# Substitutions in an antibody Fv against a transposase IS30-like HTH domain-containing protein

Target, transposase IS30-like HTH domain-containing protein: MEKEEASGLGKRHLTLKDRAELEALYNKGRGVEEIAAKLKVHRSTVYNELKRGDTGEMDGNGRIGYSAELAQQEIINNYRRRRTARAASE

Starting Fv, numbered sequentially along each chain: VH: EVQLVQSGAEVKKPGASVKVSCKASGYTFTSYTMHWVRQAPGQGLEWIGYIDTNRLKATYRRKFQGRVTMTADTSTSTVYMELSSLRSEDTAVYYCARKDIAGTLFDYWGQGTLVTVSS VL: DVQVTQSPSSLSASVGDRVTITCRSSQSLSGENKEKGVSWYLHKPGKAPQLLIYEASKRASGVPDRFSGSGSGTDFTLTISSLQPEDFATYYCQQFANGQFTFGQGTKVEIK

Folding the sequences together gives this model.
């Protein structure tokens, strides 16, 4: 139900500014629902973003560690992989 | 539905090792850390440590450092906990438990594996 | 190290009684956010622990309304408003601090 109802919210992509705000709120211990509301995205977008920027260590709040910098690098790496795959098929 | 299914009971002698498995199903295995918790007879719950199933990196409570090893096989969605140099006080029911991504709770638990260490 | 102490260690009660269990941390669970509160579990012999309450006061899916949680800082409470036969069990609070998950020693709720 929530996935279907939030189609517009679920399709909004996070900007670099959004990631910085997410990181700041998350590091203060704010909940996913609060962060999603502030960023005007679905909670699933926040969960996917947390996994994208996963540091591999628990944070001081006992949750997965998140880094906006790592998330941005993962996006850049995915862009490079797609370009490499396309070039290899020529 | 999320399920965590553990291997069967074990009887071991002091000084031996035991390896307990926990097979996960019903969710994306690599999105959640897996934790191990035990309960000795007449005792409360004791956290042992966890493994990051994506990076395959484990973190252990200091008390167990050097005696416990946690591994995972993503192709079978299975985590393992091996405890070595067993003592009688290691007799306990061992549980695997999934931690919520953005919280500090354990939402799904395995059925438990009794490990008995007797001379 | 952070310690979590439950009170009482055990109690005897009858079906229909109101039961209150407290959980006290030796260190404040920081902050302005309720997400750092304790979780509460029900545990019966031979069964896996069952999550009841998380973030101090939120009921897990499928948990009856008779279970409620409250508290902040160092002091947390689980209340069972009208004890049922299936509620005779051991209850644990659980927190995270200093890189570790810690459970209280447990509170055994026994039939009177």
């Amino acid at each position: 139900m929530e996935k279907e109802e939030a189609s517009g919210l679920g399709k909004r992509h996070l900007t670099l500014k959004d990631r910085a705000e997410l990181e700041a709120l998350y590091n203060k211990g704010r909940g996913v629902e609060e962060i999603a509301a502030k960023l005007k995205v679905h909670r699933s977008t926040v969960y996917n973003e947390l996994k994208r920027g996963d540091t591999g260590e628990m944070d001081g709040n006992g949750r997965i560690g998140y880094s906006a910098e790592l998330a941005q690098q993962e996006i850049i790496n995915n862009y490079r992989r797609r370009r490499t795959a396309r070039a290899a098929s020529e | 539905e999320v399920q965590l299914v553990q291997s069967g009971a074990e009887v071991k002698k002091p000084g031996a090792s035991v390896k307990v498995s926990c097979k996960a199903s019903g969710y994306t295995f690599t999105s959640y850390t897996m934790h191990w918790v035990r309960q000795a007879p007449g005792q409360g719950l004791e956290w042992i440590g966890y493994i990051d199933t994506n990076r395959l990196k484990a973190t252990y409570r200091r008390k167990f450092q050097g005696r416990v090893t946690m591994t995972a096989d993503t192709s079978t969605s299975t985590v393992y906990m091996e405890l070595s140099s067993l003592r009688s006080e290691d007799t306990a029911v061992y549980y695997c438990a999934r931690k919520d991504i953005a919280g500090t709770l354990f939402d799904y638990w395995g059925q438990g594996t009794l490990v008995t260490v007797s001379s | 190290d952070v310690q979590v102490t439950q009170s009482p260690s055990s109690l005897s009660a009858s079906v229909g009684d109101r039961v209150t269990i407290t959980c006290r941390s030796s260190q404040s669970l920081s902050g302005e956010n309720k997400e750092k509160g304790v979780s509460w579990y029900l545990h019966k012999p031979g069964k896996a622990p069952q999550l009841l309450i998380y973030e101090a006061s939120k009921r897990a899916s499928g948990v009856p309304d008779r279970f409620s949680g409250s508290g902040s800082g160092t002091d947390f409470t689980l209340t069972i408003s009208s004890l049922q036969p299936e509620d005779f069990a051991t209850y644990y609070c659980q927190q995270f601090a200093n890189g570790q998950f810690t459970f209280g020693q447990g509170t055994k709720v026994e039939i009177k």

None of these binders has been made or assayed; all structures and binding effects are predictions.

## Round 1: VH R55N

In the starting design, our first reference, VH Arg55 hydrogen-bonds to the backbone of target Asp54 and rests against target Thr55 and Gly56. Could R55N boost affinity for the target?

Prediction: Yes, it likely boosts binding greatly, and this variant becomes the reference. Asn55 only grazes target Asp54 and Gly56, but VH Asn54 now hydrogen-bonds to target Asp54 and lies against target Lys51, which also gains a hydrogen bond from VH Thr30. VL Asn33 loses contact with target Gly29. In this setting, the shorter side chain may let neighboring residues settle closer to the target.

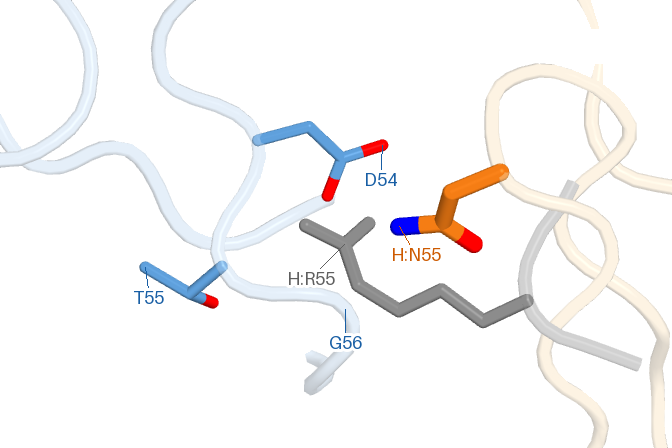
VH R55N beside target Asp54, Thr55 and Gly56, with the old side chain gray, the new one orange and target residues blue. In every panel, a dashed line is a polar contact in that particular model; only those that persist from model to model count as bonds in the text.

## Round 2: VH K99G

VH Lys99, in CDR-H3, hydrogen-bonds to the backbone of target Gly62. Does the K99G variant enhance binding?

Prediction: No, it sharply reduces predicted binding, and the reference stands. No reliable bound structure emerges. Glycine removes the bonding side chain and adds flexibility, either of which might matter with the surrounding loops as they are here.

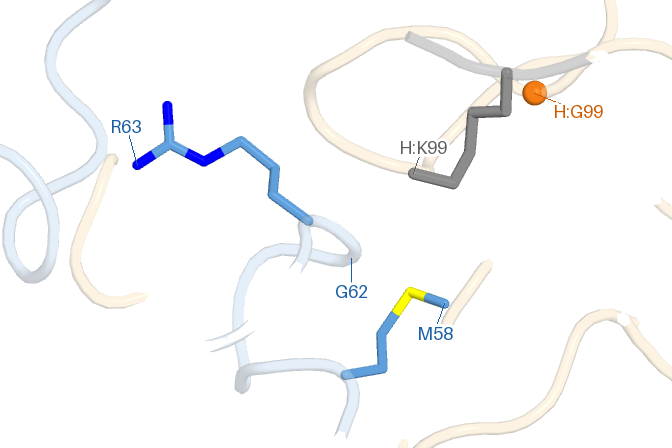
VH K99G, placed on the reference pose, with target Met58, Gly62 and Arg63.

## Round 3: VH Y50P and N55V

In CDR-H2, VH Tyr50 lies against target Met58 and hydrogen-bonds to its backbone, while VH Asn55 brushes target Asp54 and Gly56. Would a variant with Y50P and N55V bind more weakly than the reference, or more strongly?

Prediction: Much more weakly, most likely, so neither substitution is kept. The variant cannot be placed on the target with confidence. Proline removes the aromatic ring and may distort the strand, but its effect cannot be separated from that of valine.

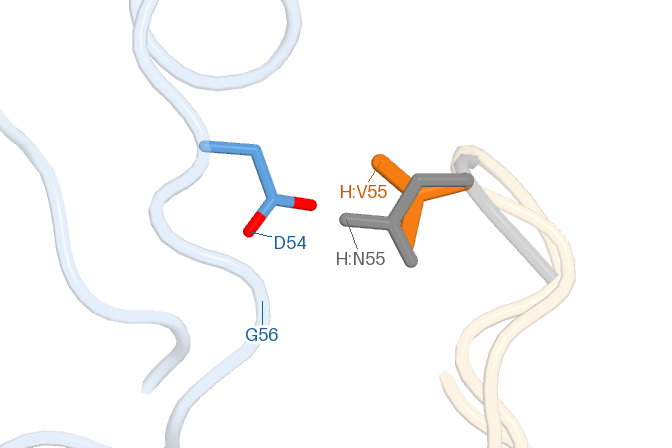
VH N55V, placed on the reference pose, with target Asp54 and Gly56.

## Round 4: VH D52H and K57S

VH Asp52 sits near another negative charge, target Asp54, and VH Lys57 contacts target Gly56. What is the expected outcome of D52H with K57S?

Prediction: Probably unchanged binding, and the reference stays. His52 hydrogen-bonds to target Asp54 and also contacts target Gly56, Glu57 and Ile64. Ser57 hardly reaches target Gly56, although VH Asn55 gains a bond to its backbone. Meanwhile, VH Thr30 and Ser31 lose their hydrogen bonds to target Lys51, so gains and losses may cancel.

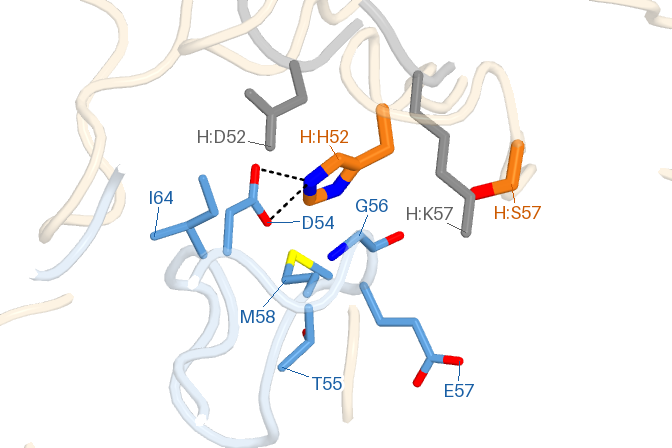
VH D52H and K57S with target Asp54 through Met58 and Ile64.

## Round 5: VH T28Q and K99Y

VH Thr28, in CDR-H1, lightly touches target Lys51, and VH Lys99 bonds to the backbone of target Gly62. Could T28Q with K99Y boost affinity?

Prediction: No, the pair likely reduces binding and is dropped. Gln28 remains at the fringe of target Lys51, while Tyr99 keeps the hydrogen bond to target Gly62 and also presses against it. These contacts do not explain the decline, and neither substitution can be singled out.

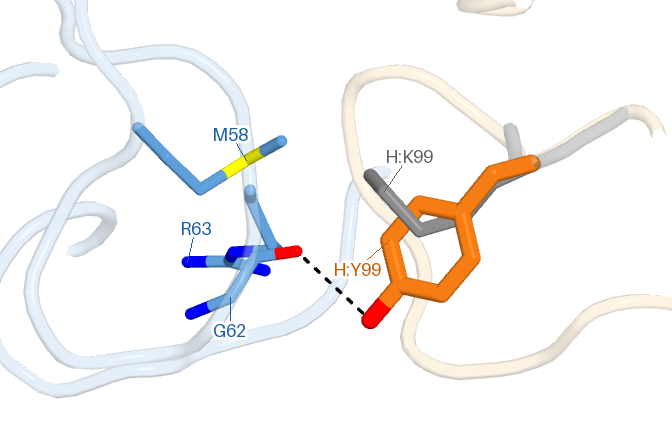
VH K99Y with target Met58, Gly62 and Arg63.

## Round 6: VH D52T and VL K34R

VH Asp52 is close to target Asp54, and VL Lys34, in CDR-L1, skims target Asn61. Does the variant with VH D52T and VL K34R enhance binding?

Prediction: No, modelled binding falls, and the reference holds. Thr52 contacts target Gly56 and hydrogen-bonds to its backbone, while Arg34 finds no lasting partner. Target Lys51 loses its hydrogen bonds with VH Thr30 and Ser31 and its packing with VH Asn54. The new contacts may be too few to compensate.

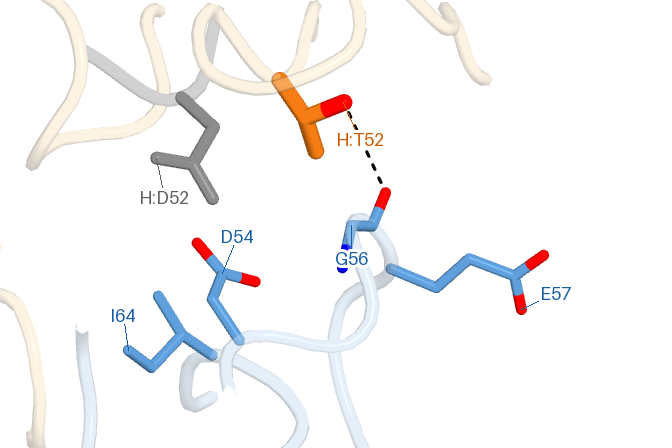
VH D52T with target Asp54, Gly56, Glu57 and Ile64.

## Round 7: VL F96S

VL Phe96, in CDR-L3, lies against target Met58, Gly60, Asn61 and Gly62. Would the F96S variant bind more weakly than the reference, or more strongly?

Prediction: Probably neither; the two are roughly equal, and Phe96 stays. Ser96 only brushes this target loop, but VL Asn98 gains a backbone-to-backbone hydrogen bond with target Gly60. That bond may make up for the missing ring.

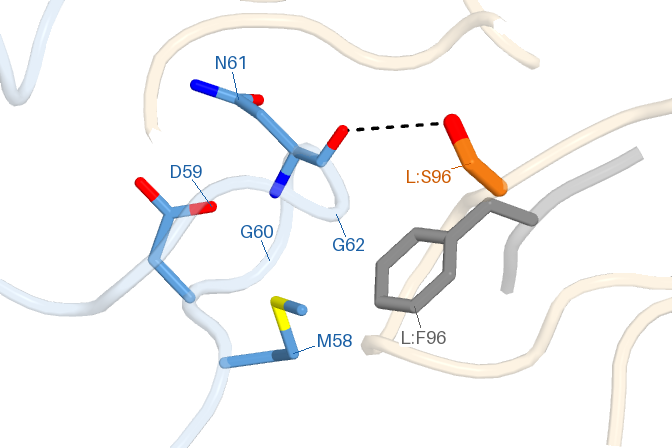
VL F96S with target Met58 through Gly62.

## Round 8: VL E35S

VL Glu35, in CDR-L1, has no persistent target contact in the reference. What is the expected outcome of E35S?

Prediction: Probably unchanged binding, so it is not adopted. Ser35 is equally unengaged. VL Asn33 shifts from target Lys28 to target Gly60 and Asn61, and VL Phe101 loses contact with target Met58. The charge at VL position 35 seems to matter little.

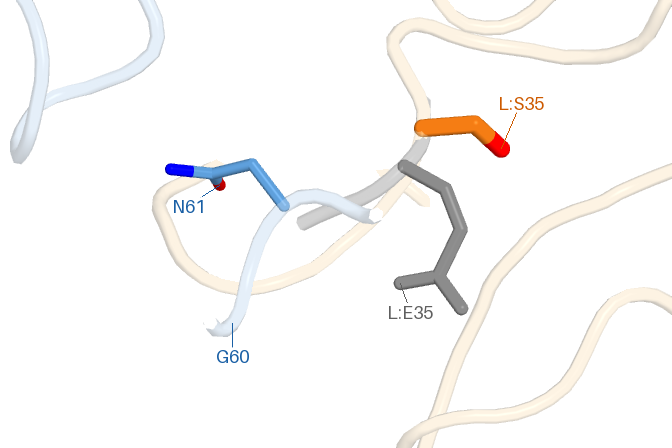
VL E35S with target Gly60 and Asn61.

## Round 9: VH T30L and Y50R

VH Thr30 hydrogen-bonds to target Lys51, and VH Tyr50 holds target Met58 through packing and a hydrogen bond. Could T30L with Y50R boost affinity?

Prediction: No, the pair likely reduces binding severely and is discarded. There is no dependable pose to inspect. Leucine lacks threonine's hydroxyl, and arginine puts a charge where a ring met a hydrophobic methionine, so either could contribute.

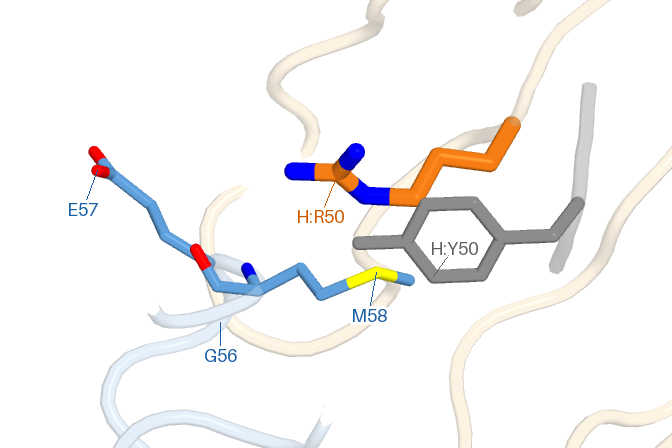
VH Y50R with target Gly56, Glu57 and Met58.

## Round 10: VH T33A

VH Thr33, in CDR-H1, makes glancing contact with target Ile64. Does the T33A variant enhance binding?

Prediction: No, it is expected to reduce binding, and Thr33 stays. Ala33 has no stable target contact. VH Thr30 loses its hydrogen bond to target Lys51, VH Asn54 loses its packing there, and VH Asp52 replaces VH Lys57 against target Gly56. Threonine may help by positioning its neighbors.

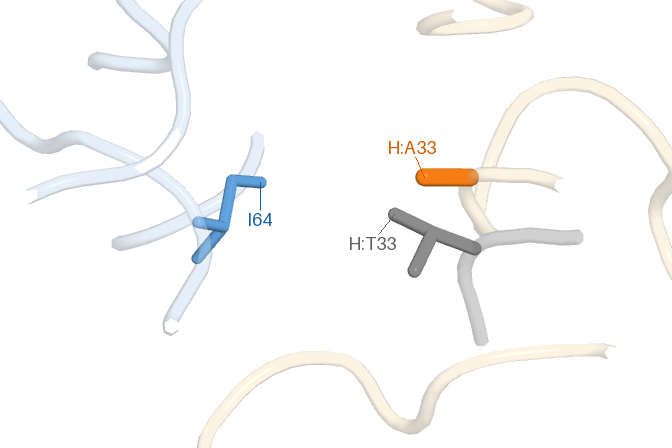
VH T33A with target Ile64.

## Round 11: VH G103K

VH Gly103, in CDR-H3, just reaches target Gly62 and Arg63. Would the G103K variant bind more weakly than the reference, or more strongly?

Prediction: More strongly, most likely. The variant, carrying VH R55N and G103K, becomes the reference. Lys103 makes the same faint contacts as glycine, so these leave the gain unexplained. One possibility is that replacing glycine stiffens the loop.

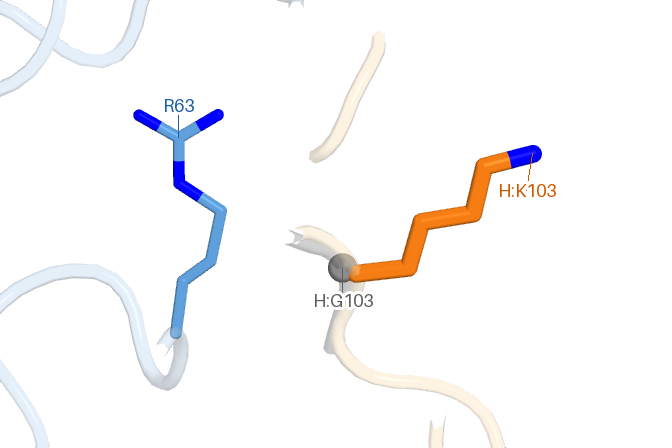
VH G103K with target Arg63.

## Round 12: VH T104P

VH Thr104, next along CDR-H3, rests against target Gly62. What is the expected outcome of T104P?

Prediction: Probably unchanged binding, and the reference keeps threonine. Pro104 rests against the same glycine, suggesting that a compact side chain suffices and the hydroxyl is dispensable.

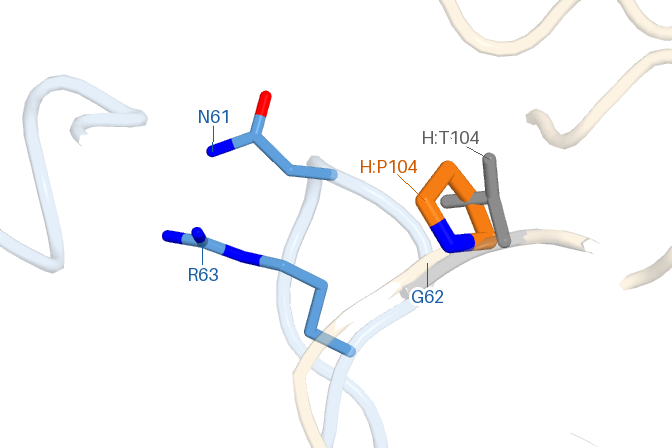
VH T104P with target Asn61, Gly62 and Arg63.

## Round 13: VH D52N

VH Asp52 still lies near the like charge of target Asp54. Could D52N boost affinity?

Prediction: No, binding likely stays level, and Asp52 is retained. The neutral Asn52 hydrogen-bonds to target Asp54. This looks favorable, but the original repulsion may be mild, perhaps because water screens it.

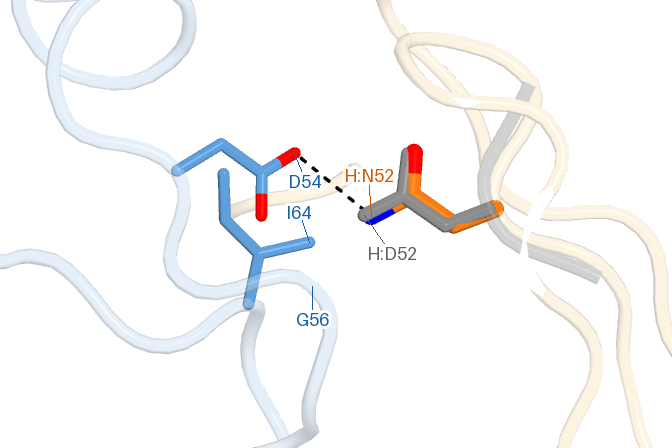
VH D52N with target Asp54, Gly56 and Ile64.

## Round 14: VH N55R and K99G

VH Asn55 grazes target Asp54 and Gly56, and VH Lys99 hydrogen-bonds to the backbone of target Gly62. Does the variant with N55R and K99G enhance binding?

Prediction: Yes, it enhances computed binding and becomes the reference. The restored Arg55 hydrogen-bonds to the backbones of target Arg52 and Asp54 and lies along target Asp54 and Gly56. Gly99 makes no lasting contact, but VH Lys103 now forms a salt bridge with target Glu33, and the VH Ala102 backbone bonds to target Arg63. VH Thr59 takes over from VL Phe101 against target Met58.

Rounds 1 and 2 strongly favor the opposite residue at each position, so context matters. Glycine may let CDR-H3 bring Lys103, absent in those rounds, to its partner, though neither substitution is isolated in this background.

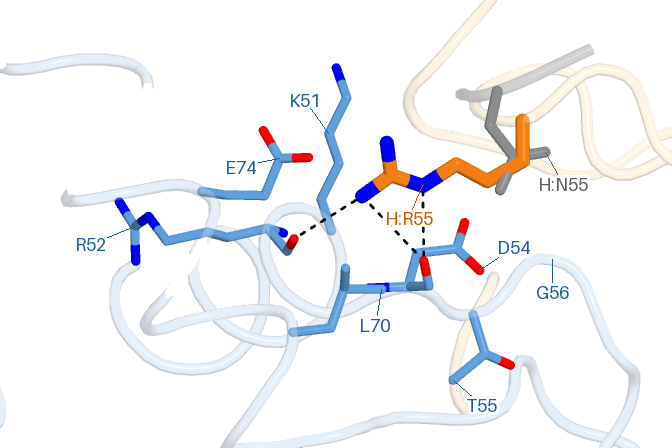
VH N55R with nearby target residues, including Lys51, Arg52, Asp54 and Gly56.

## Round 15: VH K57Y and VL E32W

VH Lys57 contacts target Gly56 and forms a salt bridge with target Glu57. VL Glu32, in CDR-L1, skims target Lys28 and Arg30. Would a variant with VH K57Y and VL E32W bind more weakly than the reference, or more strongly?

Prediction: Far more weakly, most likely, and the pair is dropped. Its bound arrangement is uncertain. Each substitution puts a bulky aromatic in place of a charge that complements the nearby target surface, so lost attraction or crowding at either site could be responsible.

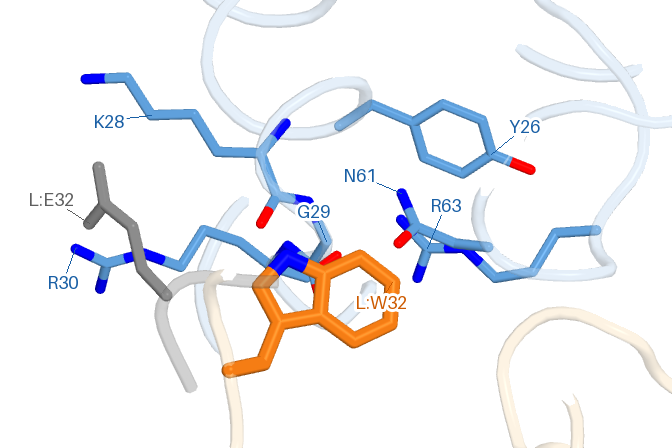
VL E32W, placed on the reference pose, with target residues including Tyr26, Lys28 and Arg30.

## Round 16: VL F101L

VL Phe101, in CDR-L3, sits against target Gly62. What is the expected outcome of F101L?

Prediction: Probably unchanged binding, so Phe101 remains. Leu101 and VH Trp47 contact target Met58, VH Thr33 meets target Ile64, and VH Asp52 meets target Gly56. In exchange, VH Thr59, Ala102 and Thr104 lose their respective contacts with target Met58, Arg63 and Gly62. The interface seems to repack without net benefit.

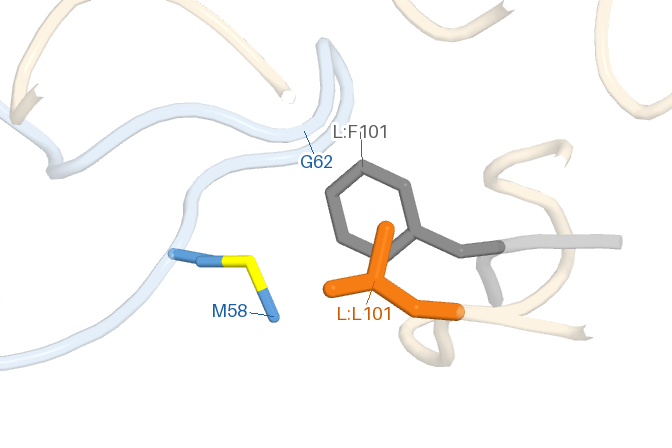
VL F101L with target Met58 and Gly62.

## The resulting design

The best design overall comes from round 14 and is predicted to bind far better than the start. With VH position 55 back to arginine, it differs only by VH K99G and G103K.

Final Fv: VH: EVQLVQSGAEVKKPGASVKVSCKASGYTFTSYTMHWVRQAPGQGLEWIGYIDTNRLKATYRRKFQGRVTMTADTSTSTVYMELSSLRSEDTAVYYCARGDIAKTLFDYWGQGTLVTVSS VL: DVQVTQSPSSLSASVGDRVTITCRSSQSLSGENKEKGVSWYLHKPGKAPQLLIYEASKRASGVPDRFSGSGSGTDFTLTISSLQPEDFATYYCQQFANGQFTFGQGTKVEIK

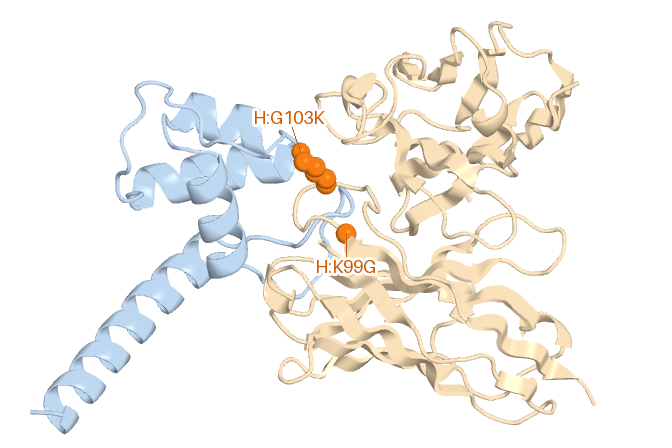
The whole final complex, with the target pale blue, the binder pale orange, and VH K99G and G103K marked by orange spheres.

## What this target wants from a binder

The predictions favor an interface led by VH. In CDR-H3, the nonpolar Ile101 and Ala102 cover target Tyr47 and use their backbones to bond with target Ile64 and Arg63, while VH Asp100 hydrogen-bonds to the same tyrosine; these three positions are not varied here. Lysine is favored over glycine at VH 103, where it can pair with target Glu33. Glycine at VH 99 is favored only in the variant that also has VH Lys103 and Arg55.

Around target Lys51 and Asp54, the models favor small hydrogen-bonding side chains at VH Thr30, Ser31 and Asn54, apparently supported by VH Thr33. VH 55 suits asparagine or arginine, depending on context. An aromatic VH Tyr50 against target Met58 and a positive VH Lys57 near target Glu57 look worth keeping, although the evidence comes from paired substitutions, and serine at VH 57 is tolerated alongside VH His52.

Predicted binding changes little with asparagine at VH 52, proline at VH 104, serine at VL 35 or 96, or leucine at VL 101. The predictions argue against trimming VH Thr33 to alanine, against the pairs that replace VH Tyr50, and against exchanging both VH Lys57 and VL Glu32 for large aromatics.